# An antibody Fv against the acidic loops of CloN5

A glutamate on a loop of the clorobiocin biosynthesis protein CloN5, from Actinomycetes, faced the second heavy-chain CDR of the starting antibody. Around it lay further acidic side chains, a small nonpolar patch and neighbouring helices.

Target sequence: MIDEYRSELVKFVGEEFLSESERADLDAETPLLEAGILDSLRVAVLLNFIREELGVNVPLARLDMRNFADIATLAAMLADLAPVRSGGAA

Starting Fv: VH: QVQLVQSGAEVKKPGASVKVSCKASGYTSTLAVNHWVRQAPGQGLEWMGRIALRFGVAKYAPRLQDRVTMTRDTSTSTVYMELSSLRSEDTAVYYCASSGAGQEYWGQGTTVTVSS VL: DVVMTQSPLSLPVTLGQPASISCKSSQSVLYSDGDYYFNWFQQRPGQSPRRLIYQISKRSPGVPDRFSGSGSGTDFTLKISRVEAEDVGVYYCLQRVDYLYLFGQGTRLEIK

Folding the sequences together gives this model.
């Protein structure tokens, strides 16, 4: 789950917020805020993607910019928030 | 392959400033982050700060933030660390490191000696 | 303040024997613990540090598989299954808390 979120987020962030020449250099540890890849508007775009395509609702209590510092941190938050599927498979 | 080459050794007096450079050769990405880490003689590693190269936004260790400044020059692929108000405790080897795209590279280190 | 504490600080090991290094954080980083911002570094005598392990357990390119990392919460371990002469050096753990990068104090591995 966390690896799947990480992969999907790298793809989305690269496609939506970076030029084609920059996409290959994006990884899960790229500092999204310091590099200017995310700002308040782009966090809203990202949250919509997370809800609509990844099926995770991020509660207001979790809208801390530290959770959006990089894709690895964001993916970990989504894995923590994701609904547990019946059967409890890992 | 990226190679990080740092400026040469420096000898400084207390109260002075030092500016160490770190030049990347080979492909460098604007998404990369450069870190500075120092090591006093016989001591462990101390993280000093990082600079994200795309817009030059830096974050510093709180113990040093009043005295350290990190900058970059994208035209020369060089990052700089400046430490002011030097004390004998600042005697150390200063390393730059670059991280990004799953890779991590380290410079050779720059010895800074602070003595009267 | 978050402190990273390594044990032992000095680790004499016989060639070919296993070695184990512990690193404890004084505070769990549950807020961002899922990002696995926990690394191990090696510094051979006279050399710059190099990353061995990232994200707790992933080996960096070119790192032999005799090195392994594990842990969760506040407790992390680096293991060397069979120590070789080239493994002499100082080993550091590193954790990111918020935007701060915190090194352990180091463990000196020596051949006895």
């Amino acid at each position: 789950m966390i690896d799947e979120y990480r992969s999907e987020l790298v793809k989305f962030v690269g496609e939506e917020f970076l030029s084609e020449s920059e996409r290959a250099d994006l990884d899960a540890e790229t500092p999204l805020l310091e590099a200017g890849i995310l700002d308040s508007l782009r966090v809203a775009v990202l949250l919509n993607f997370i809800r609509e395509e990844l099926g995770v609702n991020v509660p207001l209590a979790r809208l801390d910019m530290r959770n959006f510092a990089d894709i690895a941190t964001l993916a970990a938050m989504l894995a923590d928030l994701a609904p547990v599927r019946s059967g409890g498979a890992a | 392959q990226v190679q990080l080459v740092q400026s040469g050794a420096e000898v400084k007096k207390p109260g002075a400033s030092v500016k160490v450079s770190c030049k990347a050769s080979g492909y460098t990405s604007t998404l990369a982050v450069n870190h500075w880490v120092r090591q006093a003689p016989g001591q462990g590693l101390e993280w000093m700060g990082r600079i994200a190269l795309r817009f030059g936004v830096a974050k510093y260790a709180p113990r040093l933030q009043d005295r350290v400044t990190m900058t970059r020059d994208t035209s020369t692929s060089t990052v700089y660390m400046e430490l002011s108000s030097l004390r004998s405790e600042d005697t150390a080897v200063y390393y730059c490191a670059s991280s990004g795209a799953g890779q991590e590279y380290w410079g050779q280190g720059t010895t800074v000696t602070v003595s009267s | 303040d978050v402190v990273m504490t390594q044990s032992p600080l000095s680790l004499p090991v016989t060639l070919g024997q296993p070695a184990s290094i512990s690193c404890k954080s004084s505070q769990s980083v549950l807020y961002s613990d899922g990002d696995y911002y926990f690394n191990w570094f090696q510094q051979r005598p006279g050399q710059s540090p190099r990353r061995l392990i990232y994200q707790i357990s992933k080996r960096s390119p070119g790192v032999p598989d005799r090195f392994s990392g594990s842990g969760s919460g506040t407790d992390f371990t680096l293991k060397i299954s069979r120590v070789e002469a080239e493994d002499v050096g100082v080993y550091y753990c590193l954790q990111r808390v918020d935007y701060l990068y915190l090194f352990g104090q180091g463990t000196r591995l020596e051949i006895k």

Every structure and effect described here was computed, and none was confirmed by experiment. Numbering runs sequentially along each chain.

At the start, heavy Arg50 formed a salt bridge with that glutamate, target Glu34, and heavy Arg54 formed one with target Glu22. Heavy CDR1 lay along target Asp25, and the light chain reached toward target Glu29 and Asp70. Each candidate was made from the working design, the best so far, and compared with it.

## Heavy CDR2 and the target's Ala35 loop

The first candidate combined heavy R54Q with light Y31L, and predicted binding worsened greatly. Heavy Arg54 had bridged to target Glu22 and hydrogen-bonded to the backbone of Ala35, while light Tyr31 had touched target Asp64, Arg66 and Asn67. The candidate could not be placed reliably, so neither loss could be singled out.

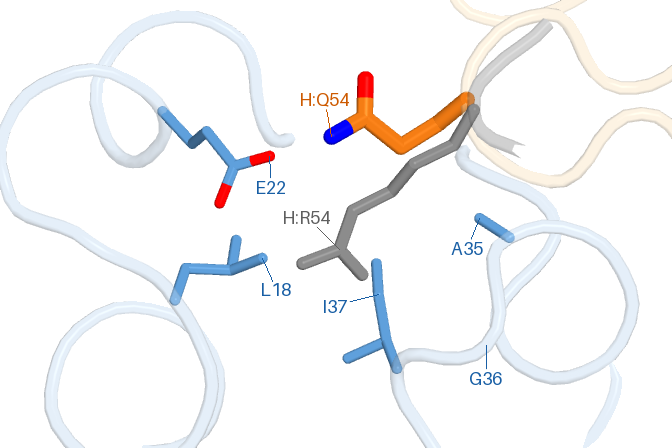
Heavy R54Q, laid onto the earlier pose near target Glu22 and Ala35, with the old side chain gray, the new one orange and target residues blue. The close-ups each come from a single predicted structure, whose polar contacts are dashed; the text follows the consensus of the predictions, so the two can differ.

With heavy T30S, F55N and A101G, there was reason to expect stronger binding. Heavy Phe55 had rested on target Ala35 and Gly36, whereas Asn55 hydrogen-bonded to the backbone of Glu34 and Ala35. An amide plausibly suited that exposed main chain better than a ring. Heavy position 30 switched its hydrogen bonding from target Glu22 to Asp25, and heavy Gly101 kept the backbone bond to target Asp27. All three were carried forward, their separate contributions unknown.

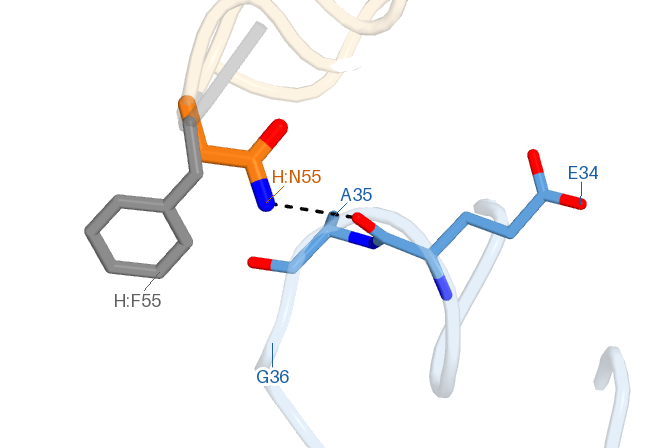
Heavy F55N beside target Glu34, Ala35 and Gly36.

Relative to the new working design, heavy N55H with light Y37L gave an equivalent predicted binder. In a shifted pose, heavy His55 kept the backbone bond to target Ala35, lost the one to Glu34 and added packing on Gly36. Light Leu37 lay against target Glu29 as the tyrosine had. These looked like even exchanges, and neither was kept.

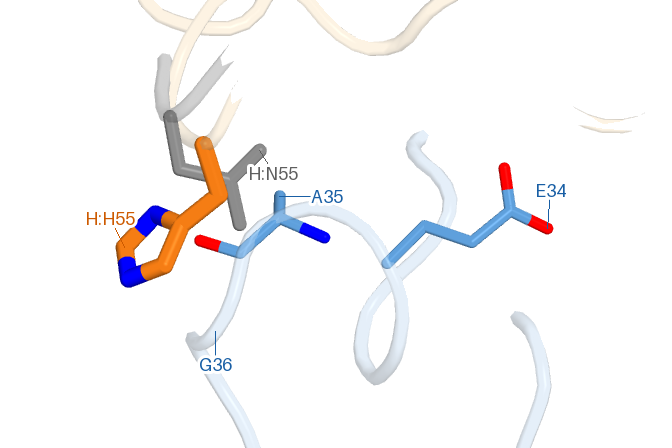
Heavy N55H beside target Glu34, Ala35 and Gly36.

For heavy R54I with light D33Y and Y37F, the computed verdict was much worse. Heavy Ile54, lacking arginine's charge and reach, only grazed target Ala35 and Ile37, and light Phe37 lost hold of target Glu29. Light Tyr33 gained packing on target Ala76, Met77 and Asp80 and a hydrogen bond to Asp80, apparently too little to compensate.

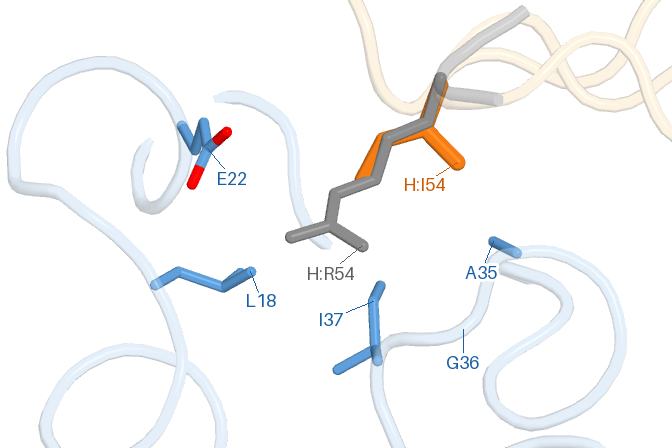
Heavy R54I near target Glu22, Ala35 and Ile37.

## The light CDR1 tyrosines and the heavy-chain side of the site

Light Y36K and Y37W together were expected to weaken binding. The tyrosines had packed on target Ala76 and Glu29, respectively, and neither replacement found a lasting contact. Even a larger aromatic ring at light position 37 did not preserve the packing.

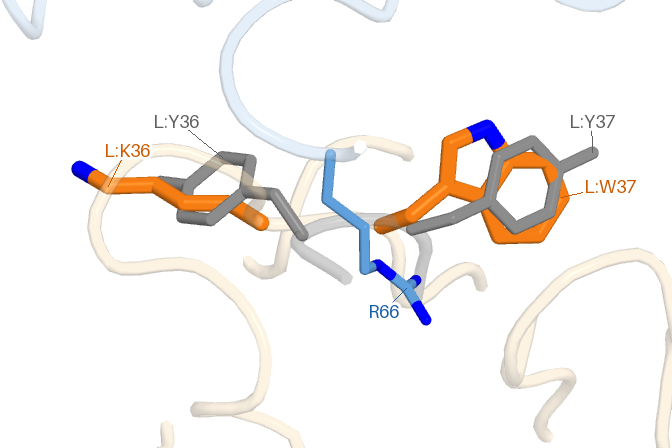
Light Y36K and Y37W near target Arg66, with the old binder laid onto the new pose.

Light Y36M with Q55R made a predicted equivalent of the working design and was not adopted. Light Met36 gave up the contact with target Ala76. Light Arg55, replacing a glutamine that hardly reached the target, bridged to Asp70, hydrogen-bonded to Thr73 and packed on Glu29 and Ala72. The gain may have offset the loss.

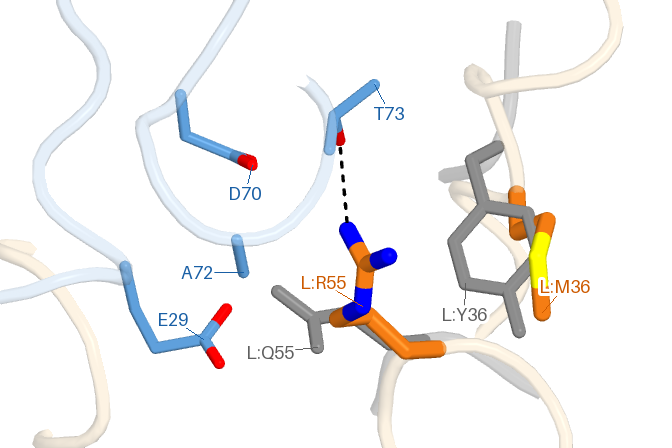
Light Q55R and Y36M near target Glu29, Asp70, Ala72 and Thr73, with the old binder laid onto the new pose.

Heavy S29T and R54K with light Y36R worsened modelled binding. Heavy Thr29 added a hydrogen bond to target Asp25, but light Arg36 lost target Ala76. Heavy Lys54 preserved the salt bridge to target Glu22 while losing the Ala35 backbone bond and the packing on Ala35 and Ile37. This suggested that arginine's broad guanidinium group supplied more than charge, though the accompanying substitutions clouded the comparison.

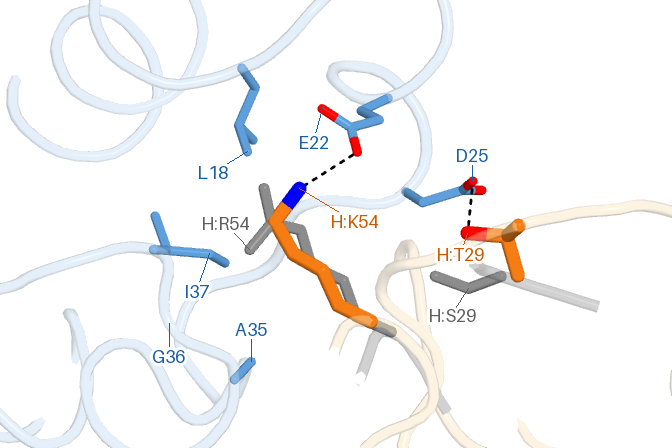
Heavy R54K and S29T near target Glu22, Asp25, Ala35 and Ile37.

## Heavy CDR3 and the surface around target Pro31

There was reason to expect tighter binding from heavy S99K and G102K with light I56V. Heavy Lys102 kept glycine's backbone bond to target Asp27 and added packing on Glu29. Heavy Lys99 brushed target Glu29 and Pro31, where serine had made no lasting contact, and light position 56 stayed out of contact. Light Tyr37 also gained contacts with target Arg66 and Ala69. Neither lysine formed a salt bridge in this model, but positive charge probably suited the acidic surroundings. The set joined the working design.

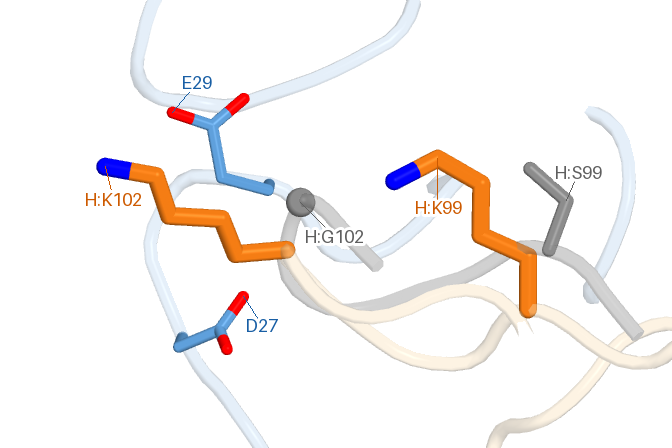
Heavy G102K and S99K near target Asp27 and Glu29, with the old binder laid onto the new pose.

Heavy A52L with light G34A made a better predicted binder, and both were retained. Heavy Ala52 had reached only target Ala35, whereas leucine covered Pro31, Glu34 and Ala35, apparently filling out the nonpolar patch. Light position 34 made no steady contact before or after. The pose also shifted, with heavy Ser30 moving from target Asp25 to Glu22, so the gain could not be assigned to leucine alone.

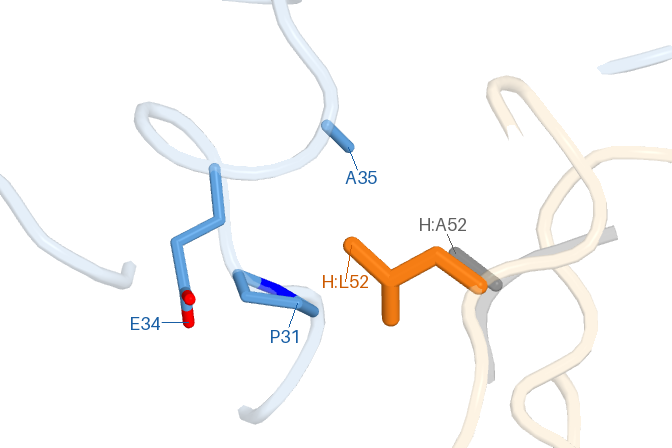
Heavy A52L against target Pro31, Glu34 and Ala35, with the old binder laid onto the new pose.

## The rim around target Glu22 and Asp25

The predicted verdict on heavy Y27D with light Y101W was a large deterioration. Neither residue at heavy position 27 held a steady contact in this comparison, and light Tyr101 had merely brushed target Glu29. The contacts did not explain the drop, though adding a carboxylate near an acidic surface may have contributed.

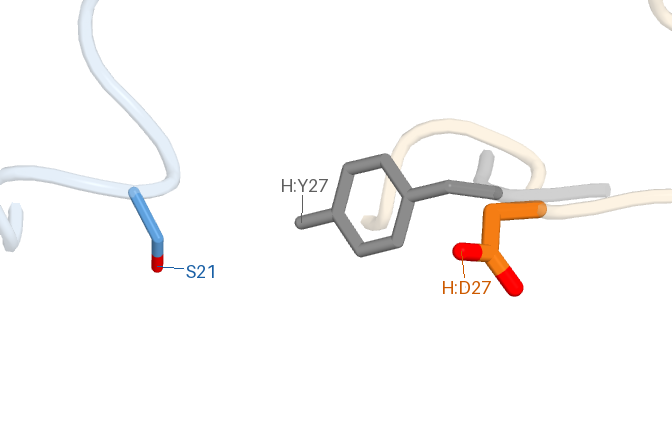
Heavy Y27D near target Ser21.

Heavy S30N and N55Y with light D33E were expected to bind far more weakly. Heavy Asn30 lost serine's hydrogen bond to target Glu22, and light Glu33 lost aspartate's bond to target Thr73. Heavy Tyr55 still packed on target Ala35 but made no backbone bonds, and neighbouring Arg54 lost its hold on target Ala35 and Ile37. Each larger side chain seemed to spoil a short-range polar fit.

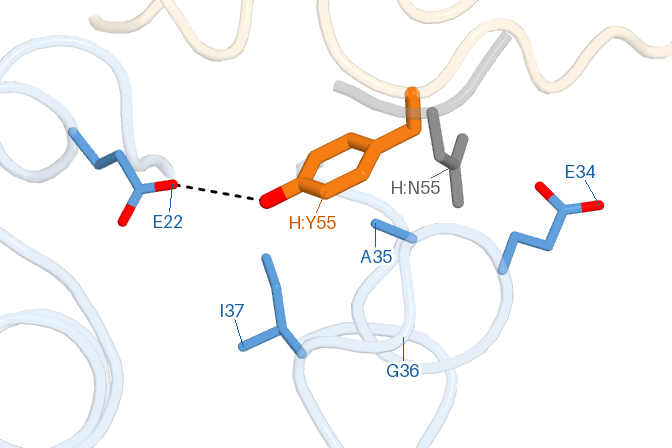
Heavy N55Y near target Glu34, Ala35 and Gly36.

Relative to the working design, heavy G100A with light S32M gave a better modelled binder, and both were carried forward. The new methyl group of heavy Ala100 packed on target Asp25, which glycine had only grazed, and heavy Val33 gained packing on target Pro31. Light position 32 remained marginal, brushing target Thr73 instead of Ala76. A snugger heavy-chain fit was a plausible explanation.

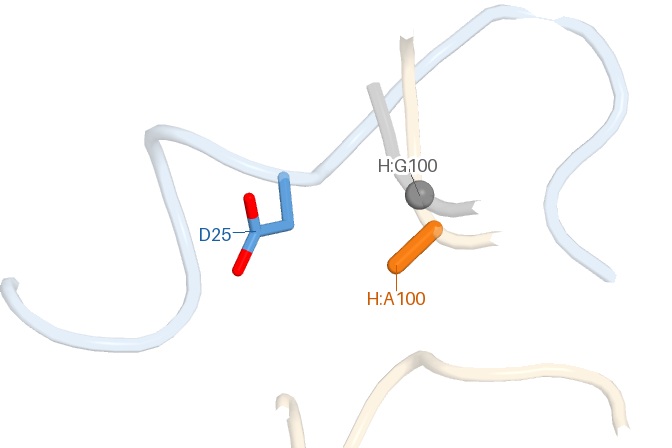
Heavy G100A beside target Asp25.

## Target Glu34 and the light-chain contacts near Asp70

For heavy L52M with light Y31N and Y37V, computed binding worsened. Heavy Met52 covered the same target residues as leucine, but light Asn31 lost the packing on target Arg66. Light Tyr37 by now packed on target Glu29, Asp70 and Ala72 and hydrogen-bonded to Asp70 and Thr73, while valine scarcely reached Glu29. The salt bridge from heavy Lys59 to target Glu34 also vanished. The lost tyrosines seemed the likelier cause.

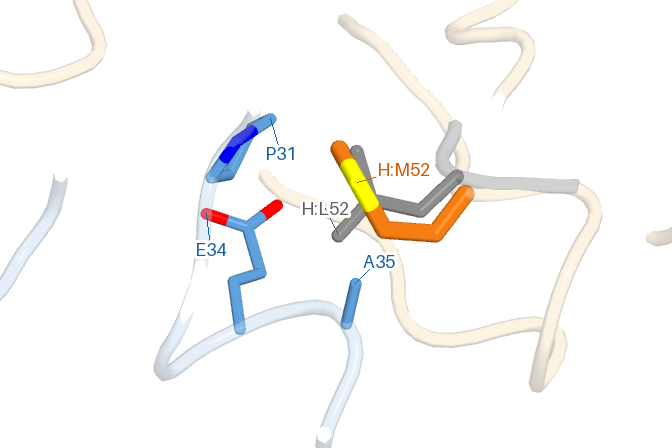
Heavy L52M against target Pro31, Glu34 and Ala35.

Much weaker binding was expected from heavy L31R, R50Y and R54L. Heavy Arg31 bridged to target Glu22 but gave up leucine's packing on Leu18 and Leu26. Heavy Tyr50 reduced the salt bridge with target Glu34 to a hydrogen bond and packing, and heavy Leu54 only skimmed target Ala35. A new arginine elsewhere apparently could not replace the original pair.

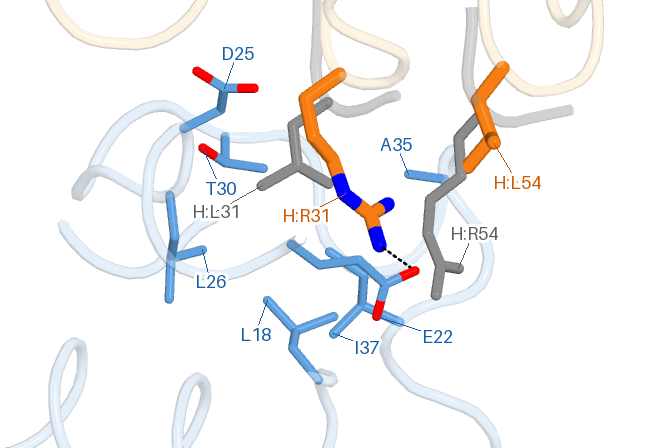
Heavy L31R and R54L near target Leu18, Glu22, Asp25, Leu26 and Ala35.

Heavy L52K with G101D made a far poorer predicted binder, with no dependable pose. Heavy Leu52 had covered the patch at target Pro31, and heavy Gly101 had bonded backbone to backbone with target Asp25. Placing a charge on the patch or a carboxylate beside Asp25 could each have been costly.

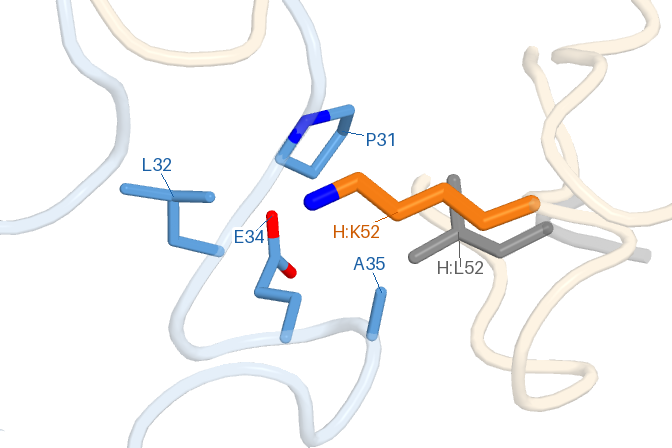
Heavy L52K, laid onto the earlier pose near target Pro31, Glu34 and Ala35.

With heavy R50F and light Y36L and Y37L, modelled binding worsened sharply. Heavy Phe50 lost target Glu34, as did heavy Lys59. Light Tyr36 had spanned target Arg6, Ala28, Glu29 and Ala72, whereas leucine touched Ile2 and Ala72. Light Leu37 kept only target Glu29. That substitution had been tolerated earlier, but the tyrosine had since acquired hydrogen bonds that leucine could not make.

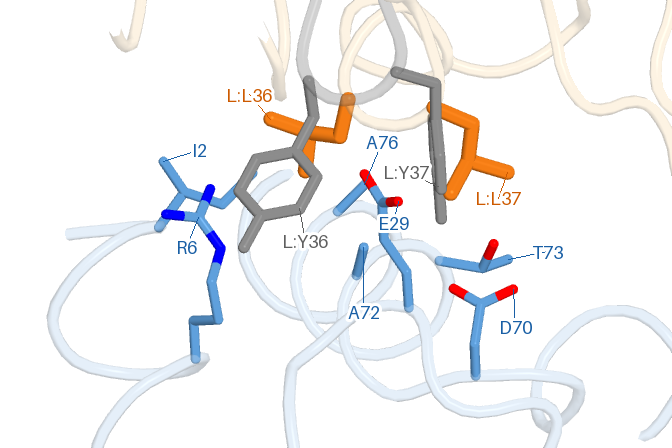
Light Y36L and Y37L near target Arg6, Glu29, Asp70, Ala72 and Thr73.

Heavy R50W with L52V gave reason to expect weaker binding. Heavy Trp50 packed on target Pro31 and Glu34 but could not form the salt bridge, and the shorter heavy Val52 reached only target Ala35. Light Arg96 also lost its bonds to target Glu29. Aromatic packing seemed unable to make up for these losses.

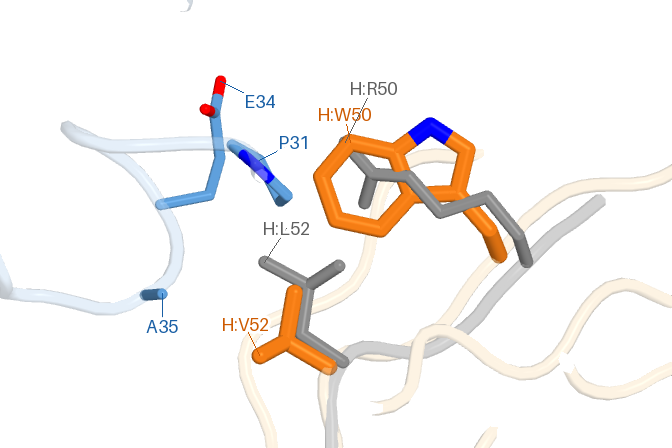
Heavy L52V and R50W near target Pro31, Glu34 and Ala35.

## What the target wanted

The best design overall came from the twelfth candidate. It carried heavy T30S, A52L, F55N, S99K, G100A, A101G and G102K, with light S32M, G34A and I56V. Its interface was modelled confidently, and its predicted binding was far better than at the start.

Final Fv: VH: QVQLVQSGAEVKKPGASVKVSCKASGYTSSLAVNHWVRQAPGQGLEWMGRILLRNGVAKYAPRLQDRVTMTRDTSTSTVYMELSSLRSEDTAVYYCASKAGKQEYWGQGTTVTVSS VL: DVVMTQSPLSLPVTLGQPASISCKSSQSVLYMDADYYFNWFQQRPGQSPRRLIYQVSKRSPGVPDRFSGSGSGTDFTLKISRVEAEDVGVYYCLQRVDYLYLFGQGTRLEIK

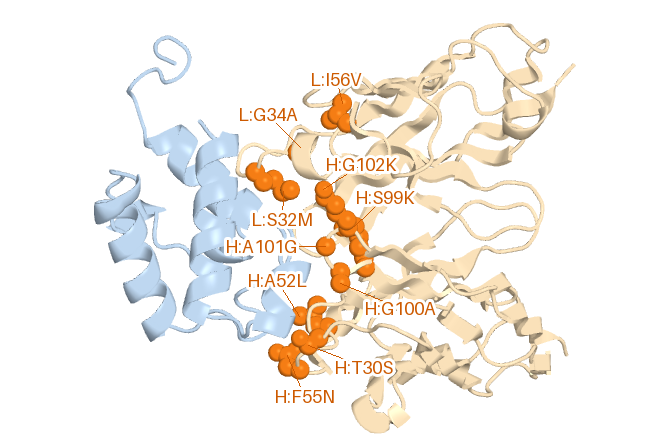
The final complex, with the target pale blue, the binder pale orange and side chains that differ from the start as orange spheres.

The predictions favored positive side chains facing the target's carboxylates: heavy Arg54 at Glu22, heavy Arg50 and Lys59 at Glu34, heavy Lys99 at Asp27, and light Arg96 at Glu29 and Asp70. Between these, they favored leucine at heavy 31 for target Leu18 and Leu26, and at heavy 52 for target Pro31 and Ala35. Compact residues suited the close approaches, with heavy Ser30 at target Glu22, heavy Asn55 on the loop backbone, and heavy Ala100 and Gly101 beside target Asp25. Light Tyr31 and Tyr36 supplied packing, and light Tyr37 both packing and hydrogen bonds.

Although substitutions always came in groups, the predictions argued against replacing heavy Arg50 or Arg54, shortening or charging heavy Leu52, stripping the light CDR1 tyrosines, or bringing new carboxylates toward this already acidic face.